# A helical minibinder against the strands of CheW

The starting design was a 93-residue helical minibinder that laid its first helix across a site made mostly of strands on the chemotaxis protein CheW from Eubacteriales.

Target sequence: MTGKVLTFYLGGLLFGLDIVAVKEIQRNIEYTPVPDSPAHIVGLFNMRGQVVTLLDLAYLLNNEKEPEKGRTVCIVLKPKADAPDHIGFLIERTGSVVDIHDDISEGPPANMSGELTRFVKEVVKLNEELLMVIDSEVIFEQ

Starting binder: MKRLSLREFRRRARREFESAYGEVEAAIELGKDEKVDDLKEGTMEIVRDLIEGYGEEMGPKELAEWKRYFEMLKKVENLEQLLRVLERIRRMR

Computed backbone of the complex, before any changes:
């Protein structure tokens, strides 16, 4: 893609989303677990009267449930027109907003795990890190 | 709770300033001007912790710089101003 990407860290790795898919970033959130929910659901939190469903993105990316480790920052996605629910996910911390171009991006490498391949649409080599750009449409399909 | 050394706290603070910078960039791009008070308060808290928790361990020039940044942050009224202060902090070392 060519455009702006909001970057963030999860599992010590750098991921990103097209910033047009982002509604906002919420800090210091408090959420309520949902009993008997699917494994990829962390819980719910109230964002100014709007209920946000928190996904466990780390679980979705590598199919391993990790304990919540004091993460209180989340990215909330813009809702889809035909899905009124707000969806978000916890992150370790935000990175920068970066401009990327098609000429510096490549498809996911062949040795990437199957779960990551489902979510990562392109990889961008930055000076010090690889940026894994996630397809937000796949997040909504969960 | 164990107290971080000044070196350890500087490293943590640098990460927090860089995350704050990215969050301010995102707020500007998304048109979320109402985030300025929350974001500047978060930045001020980090700077306050440096001054109050570590001021006696740093040199007088560095302490004066952090105190100056704290006063600049108090005067921030919009996201663009906050971004410029964070840019200056990022360039300190």
């Amino acid at each position: 893609m060519t455009g702006k990407v909001l970057t963030f860290y999860l599992g010590g790795l750098l991921f990103g989303l097209d910033i047009v898919a982002v509604k906002e970033i919420q800090r210091n959130i408090e959420y309520t677990p949902v009993p008997d929910s699917p494994a990829h659901i962390v819980g719910l939190f109230n964002m100014r009267g709007q209920v946000v469903t928190l996904l466990d993105l780390a679980y979705l990316l590598n199919n391993e449930k990790e304990p919540e480790k004091g993460r209180t920052v989340c990215i909330v996605l813009k809702p889809k027109a035909d899905a009124p629910d707000h969806i978000g996910f916890l992150i370790e911390r935000t990175g920068s907003v970066v401009d990327i171009h098609d000429d510096i991006s490549e498809g996911p490498p062949a040795n990437m795990s199957g779960e990551l391949t489902r979510f990562v649409k392109e990889v961008v080599k930055l000076n010090e890190e690889l940026l894994m750009v996630i397809d937000s449409e796949v997040i909504f399909e969960q | 709770m164990k107290r971080l050394s000044l070196r350890e706290f500087r490293r943590r603070a640098r990460r927090e300033f860089e995350s704050a910078y990215g969050e301010v960039e995102a707020a500007i791009e998304l048109g979320k001007d109402e985030k300025v008070d929350d974001l500047k308060e978060g930045t001020m808290e980090i700077v306050r912790d440096l001054i109050e928790g570590y001021g006696e361990e740093m040199g007088p020039k560095e302490l004066a710089e952090w105190k100056r940044y704290f006063e600049m942050l108090k005067k921030v009224e919009n996201l663009e101003q906050l971004l410029r202060v964070l840019e200056r902090i990022r360039r300190m070392r």

Along that helix, binder R15 lay against target R93, S19 and E25 hydrogen-bonded to the target backbone, and E23 paired with target R27. Binder E29 and L30 gathered around target I19, while K35 reached from the second helix to target E24.

Nothing was measured in a laboratory: every structure and every effect described here was computed. Each step was made from the best design so far, called the baseline, and compared with it.

## The middle of the first helix and its neighbors

Step 1 made two binder replacements, G to S at position 22 and E to F at position 23. G22 had grazed target G95, S96 and V97, while E23 had rested against target I25 and formed a salt bridge with R27. The result was a large predicted loss. The variant could not be placed reliably on CheW, so no new contacts could be read. Crowding at either position was a possible cause.

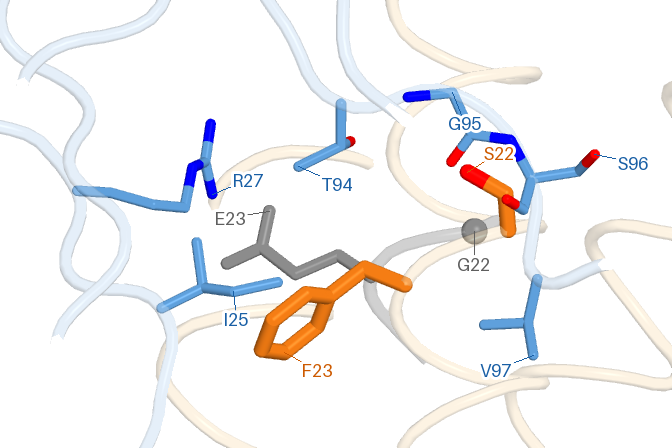
G to S at position 22 and E to F at position 23, laid onto the earlier pose near target I25, R27 and T94 to V97, with old side chains gray, new ones orange and target residues blue. In every panel, a dashed line is a polar contact in that particular model; the text counts only contacts that most of the models share.

Step 2 changed E to D at position 25 and K to L at position 35. E25 had touched target V97 and bonded to its backbone; K35 had paired with target E24 and bonded to the backbone of target I25. The variant came out far behind in the prediction. D25 kept the V97 contacts, but L35 found no lasting partner. Losing the lysine's charged tip was the likelier cause, although the replacements were not tested separately.

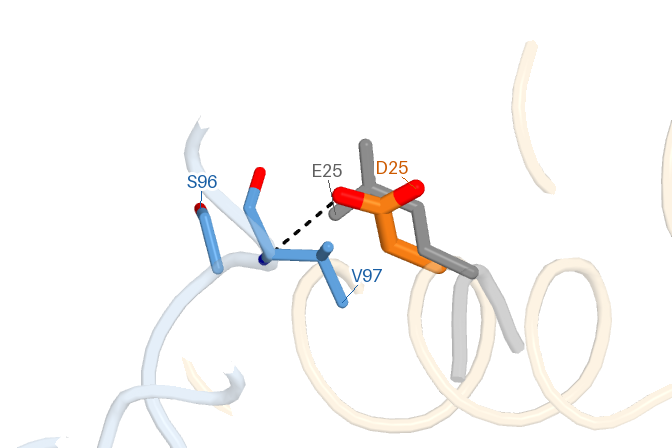
E to D at position 25, beside target S96 and V97.

Step 3 changed E to M at position 23, removing the glutamate that had touched target I25 and paired with R27. This was computed to be favorable, and M23 entered the baseline. The methionine lay against target R27, V73 and T94. Binder S19 gained a hydrogen bond to target T94, and binder D38 a backbone hydrogen bond with target R27. A flexible nonpolar chain apparently suited this partly hydrophobic patch well enough to outweigh the lost salt bridge.

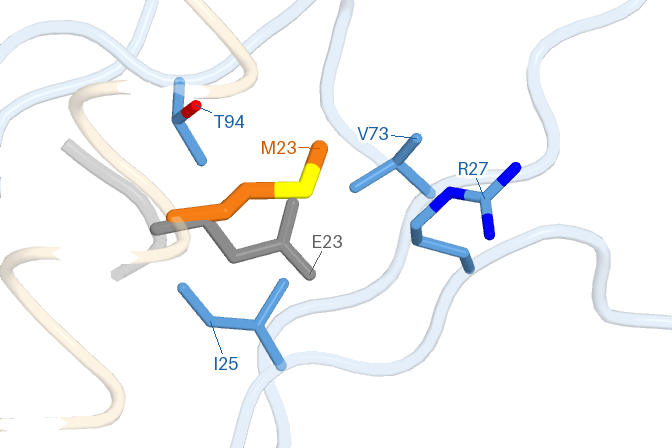
E to M at position 23, among target I25, R27, V73 and T94.

## The flanks of the contact

Step 4 combined E to V at position 29 with I to V at position 46. E29 had leaned on target K4 and I19, whereas I46 had no regular contact with CheW. The pair was predicted to be tolerated, with no advantage, and was not kept. V29 touched the same partners, V46 stayed out of the interface, and binder M23 picked up target I25. The charge at position 29 seemed dispensable.

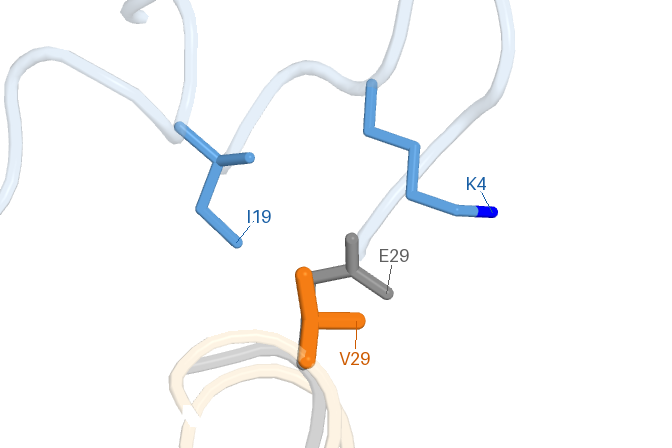
E to V at position 29, next to target K4 and I19.

Step 5 changed L to F at position 30 and K to S at position 35. L30 had nestled against target I19 and V22, and K35 had held target E24 and the backbone of target I25. The combination was predicted to be severely damaging, and no trustworthy placement emerged. The ring may have been too bulky, or serine too short to replace the lysine's bonds; the step could not distinguish these explanations.

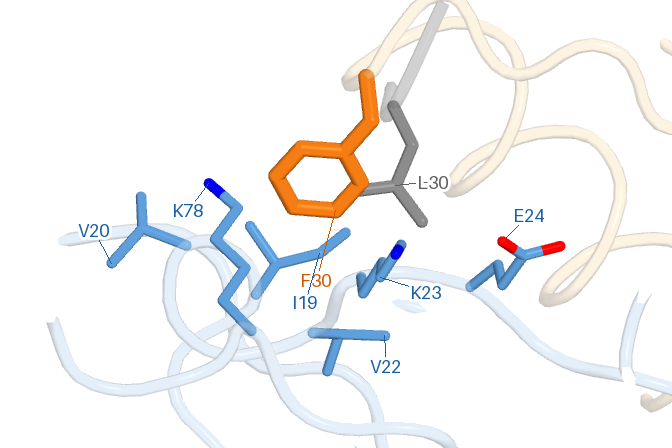
L to F at position 30, with target I19, V22 and their neighbors.

Step 6 changed E to Q at position 18, where the glutamate had made no persistent target contact. The prediction was essentially unchanged, and the baseline stood. Glutamine also found no partner, which probably explained why removing the charge mattered so little.

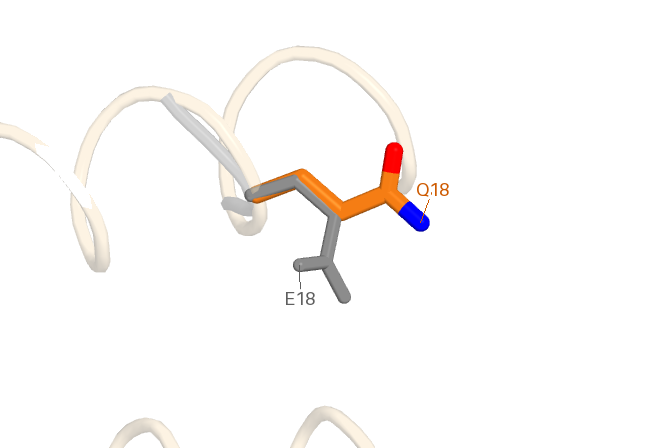
E to Q at position 18, with no target residue near enough to draw.

Step 7 paired R to I at position 15 with E to Q at position 29. R15 had lain against target R93, bringing positive charges together, and E29 had touched target K4 and I19. The variant came out level in the prediction and was set aside. Both new side chains kept those packing partners. Relieving charge repulsion might have been expected to help, but no net benefit appeared.

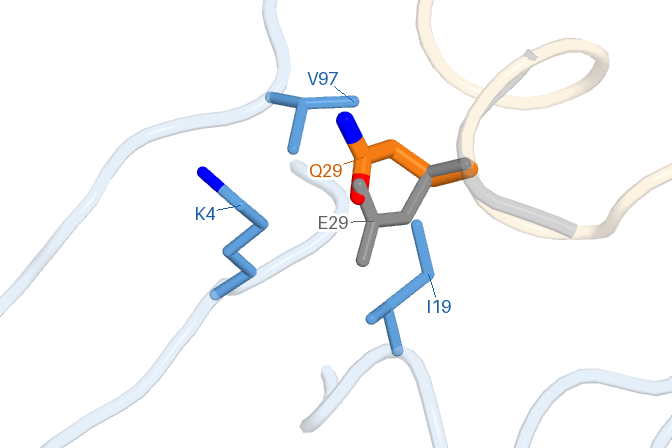
E to Q at position 29, near target K4, I19 and V97.

## The target strand from T94 to V97

Step 8 changed G to P at position 22 and E to H at position 25. G22 had skimmed target T94 through V97, and E25 had bonded to the V97 backbone. The pair was computed to be strongly unfavorable. P22 pressed on target G95, and H25 touched V97 without the hydrogen bond. Binder E29 reached target V97, but R15 left target R93 and S19 lost a backbone bond with target T94. Proline, which lacks an amide hydrogen, may have distorted the helix, and the missing bond at position 25 may have added to the cost.

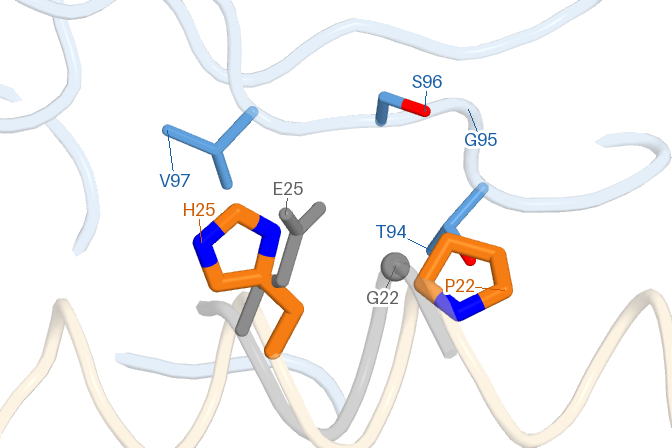
G to P at position 22 and E to H at position 25, along target T94 to V97.

Step 9 changed A to L at position 20 and E to Q at position 25. A20 had lacked a regular partner, while E25 had touched target V97 and bonded to its backbone. The variant was predicted to bind more tightly, and both replacements were carried forward. L20 reached target R27, Q25 kept the V97 contacts and added target S96, and binder M23 now touched target I25. Broader packing was a plausible reason, though neither replacement could be credited alone.

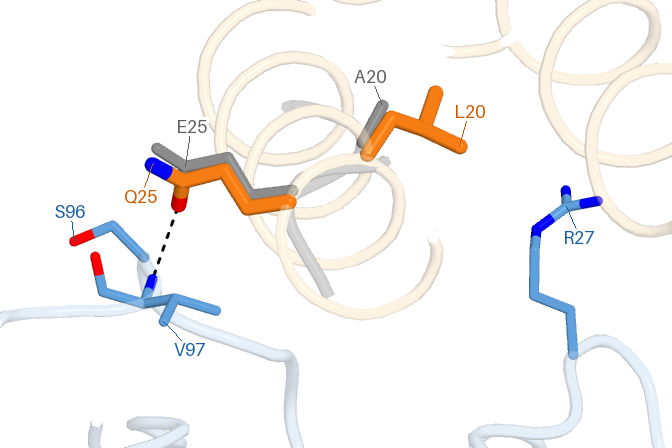
A to L at position 20 and E to Q at position 25, with target R27, S96 and V97.

Step 10 changed G to K at position 22 and Q to E at position 25. G22 had brushed target G95 through V97, and Q25 had engaged target S96 and V97. A large predicted loss followed, with no dependable model of the complex. Glutamate had been accommodated at position 25 in earlier baselines, so suspicion fell on the lysine. Where a helix passes this close to a strand, there may be room only for glycine.

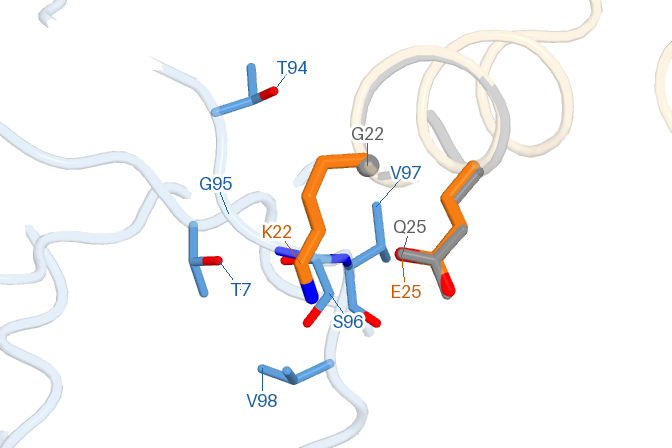
G to K at position 22 and Q to E at position 25, laid onto the earlier pose beside target T7 and T94 to V98.

## The end of the first helix and the following loop

Step 11 changed K to F at position 32, a loop residue that had formed a salt bridge with target E24. The variant was predicted to bind much more weakly. F32 made no stable contact and the binder shifted, with L30 leaving target V22 and K35 no longer lying against target E24. An aromatic ring probably could not supply the polar contact that helped locate this loop.

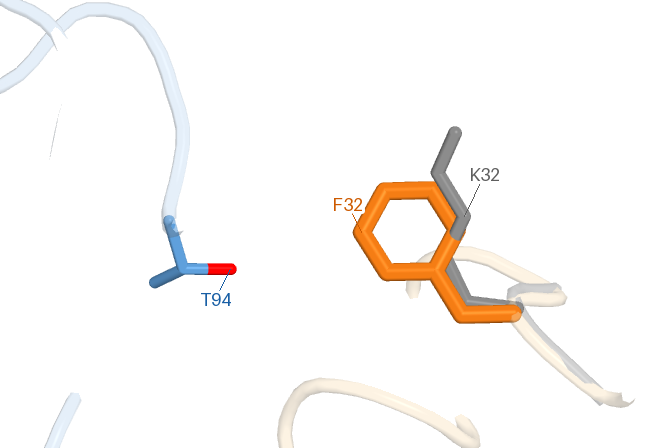
K to F at position 32, with the old binder laid onto the new pose and target T94 drawn.

Step 12 combined A to I at position 26 with E to W at position 29. A26 had lightly touched target L6, I19, I25 and V97; E29 had rested on target K4 and I19, by now forming a salt bridge with K4. The pair was computed to be highly unfavorable. I26 pressed more fully on the alanine's neighbors, and W29 kept the packing without the salt bridge. Binder Y21 and K32 gained packing, but L20, Q25 and L30 lost theirs on target R27, S96 and I19, respectively. The added bulk may have wedged the helix out of its seat.

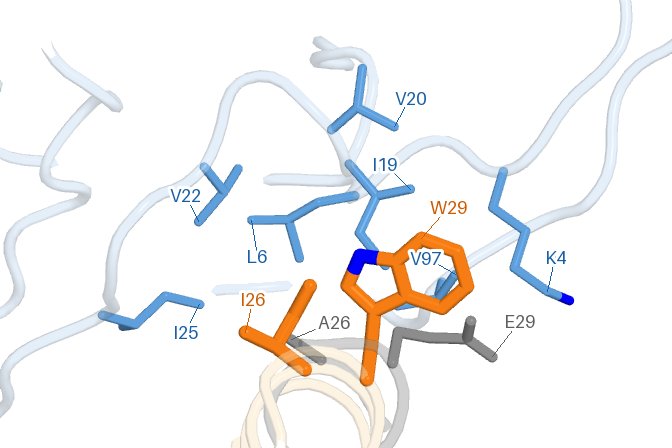
A to I at position 26 and E to W at position 29, among target K4, L6, I19, I25 and V97.

Step 13 changed Q to I at position 25. The glutamine had lain along target S96 and V97 and hydrogen-bonded to the V97 backbone. The variant came out behind in the prediction. Isoleucine retained only the packing on V97. Its side chain cannot form hydrogen bonds, so this single replacement suggested that a polar tip was valuable here.

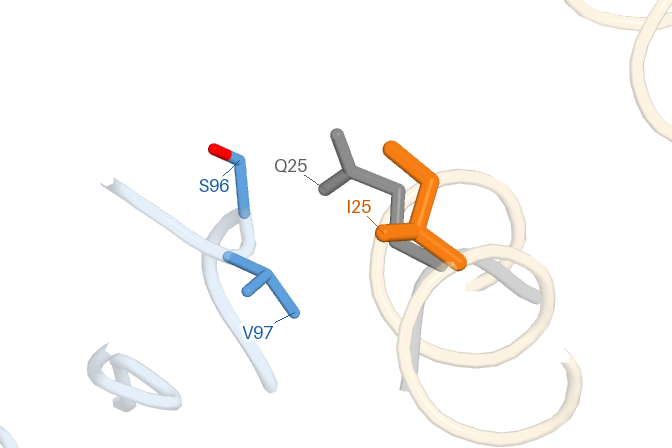
Q to I at position 25, beside target S96 and V97.

## The rim of the interface

Step 14 changed L to E at position 20 and E to F at position 29. L20 had leaned on target R27, and E29 had touched target I19 and paired with K4. The effect was computed to be neutral, and the baseline stayed. E20 formed a salt bridge with R27, and F29 spread over target K4, I19 and V20. Binder E18 and Y21 gained contacts while S19, M23 and Q25 lost some, so the changes may have balanced. Tolerance of a ring at position 29 also cast suspicion on I26 in step 12, although tryptophan is larger than phenylalanine.

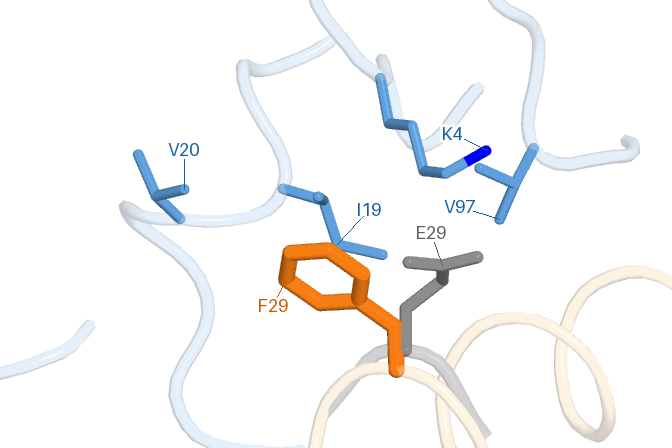
E to F at position 29, with target K4, I19, V20 and V97.

Step 15 changed E to R at position 18, where the glutamate had only grazed target T94. The charge reversal was predicted to be tolerated, without benefit, and was not adopted. R18 found no steady partner, and binder Q25 slipped off target S96. As in step 6, position 18 appeared to contribute little.

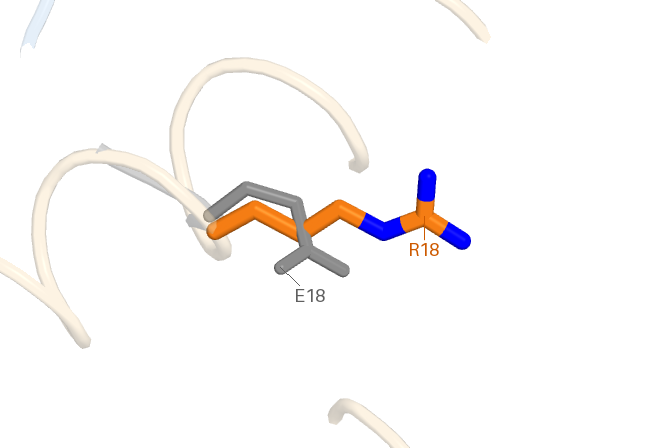
E to R at position 18, with no target residue within drawing distance.

Step 16 changed E to M at position 29 and K to Q at position 32. The old residues had formed salt bridges with target K4 and E24, respectively. There was no appreciable predicted gain or loss, and the baseline was retained. M29 touched target K4 and V97, and Q32 hydrogen-bonded to the backbone of target K23. Binder Q25 and L30 lost contact with target S96 and I19. Unlike phenylalanine, glutamine offered the loop another polar attachment, which perhaps compensated for the salt bridge.

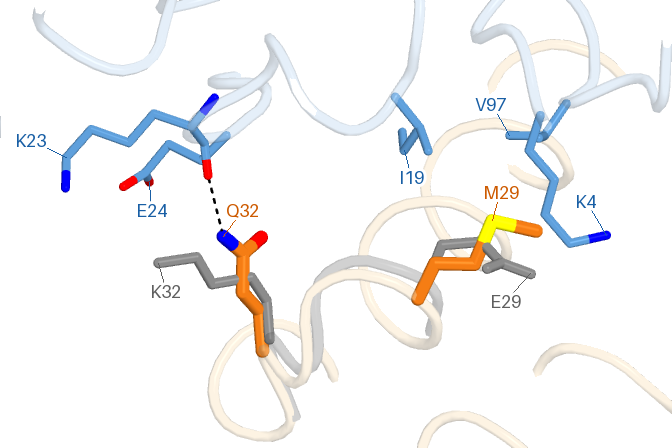
E to M at position 29 and K to Q at position 32, near target K4, I19, K23, E24 and V97.

## Around target T94

Step 17 changed S to T at position 19 and L to A at position 73. S19 had formed a network of hydrogen bonds with target T94, while binder L73, in the third helix, had no regular target contact. The pair was predicted to be very damaging. T19 touched target V73 but kept only a backbone bond with T94. Binder M23 lost target V73 and T94 and gained Q26, and binder L20 left target R27. Threonine's extra methyl group may have displaced the methionine, though shrinking L73 could also have disturbed the binder's fold.

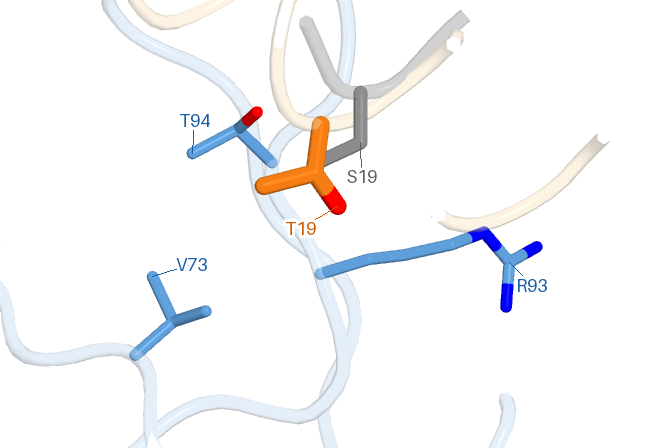
S to T at position 19, near target V73, R93 and T94.

## What CheW wants from a binder

The best design was the baseline from step 9, carrying A to L at position 20, E to M at position 23 and E to Q at position 25. It came out far ahead of the start in the prediction, with a confidently modelled interface.

Final binder: MKRLSLREFRRRARREFESLYGMVQAAIELGKDEKVDDLKEGTMEIVRDLIEGYGEEMGPKELAEWKRYFEMLKKVENLEQLLRVLERIRRMR

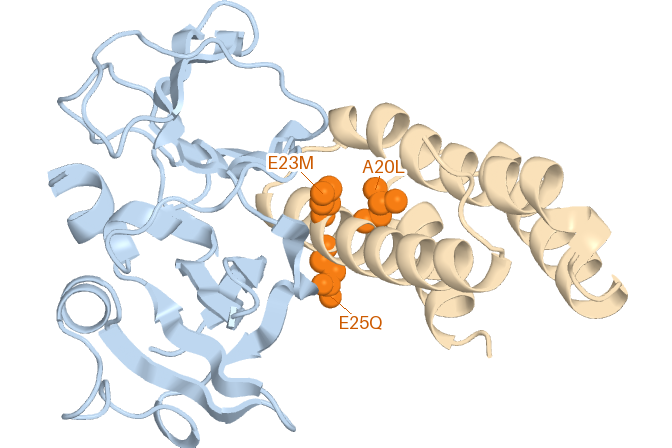
The whole final complex, with CheW pale blue, the binder pale orange and side chains that differ from the start as orange spheres.

The predictions favored a helix seated close against the target strand from T94 to V97. Binder S19 and Q25 fastened it with hydrogen bonds, and the small G22 and A26 apparently allowed the close approach. Flexible, nonpolar M23 covered target I25, R27, V73 and T94, with binder L20 and D38 also holding R27. Farther along, the favored arrangement placed leucine at position 30 against target I19 and V22, lysine at position 35 against target E24, and a polar residue at position 32. Binder positions 15, 18 and 29 were more permissive.

The clearest things to avoid, each isolated in the predictions, were isoleucine at position 25 and phenylalanine at position 32, both nonpolar groups in place of polar contacts. Larger residues at positions 19, 22, 26 and 30, and removal of K35, accompanied large predicted losses, but always alongside another replacement. Overall, the predictions favored adding packing around target R27 while preserving the small central residues and the polar contacts around them.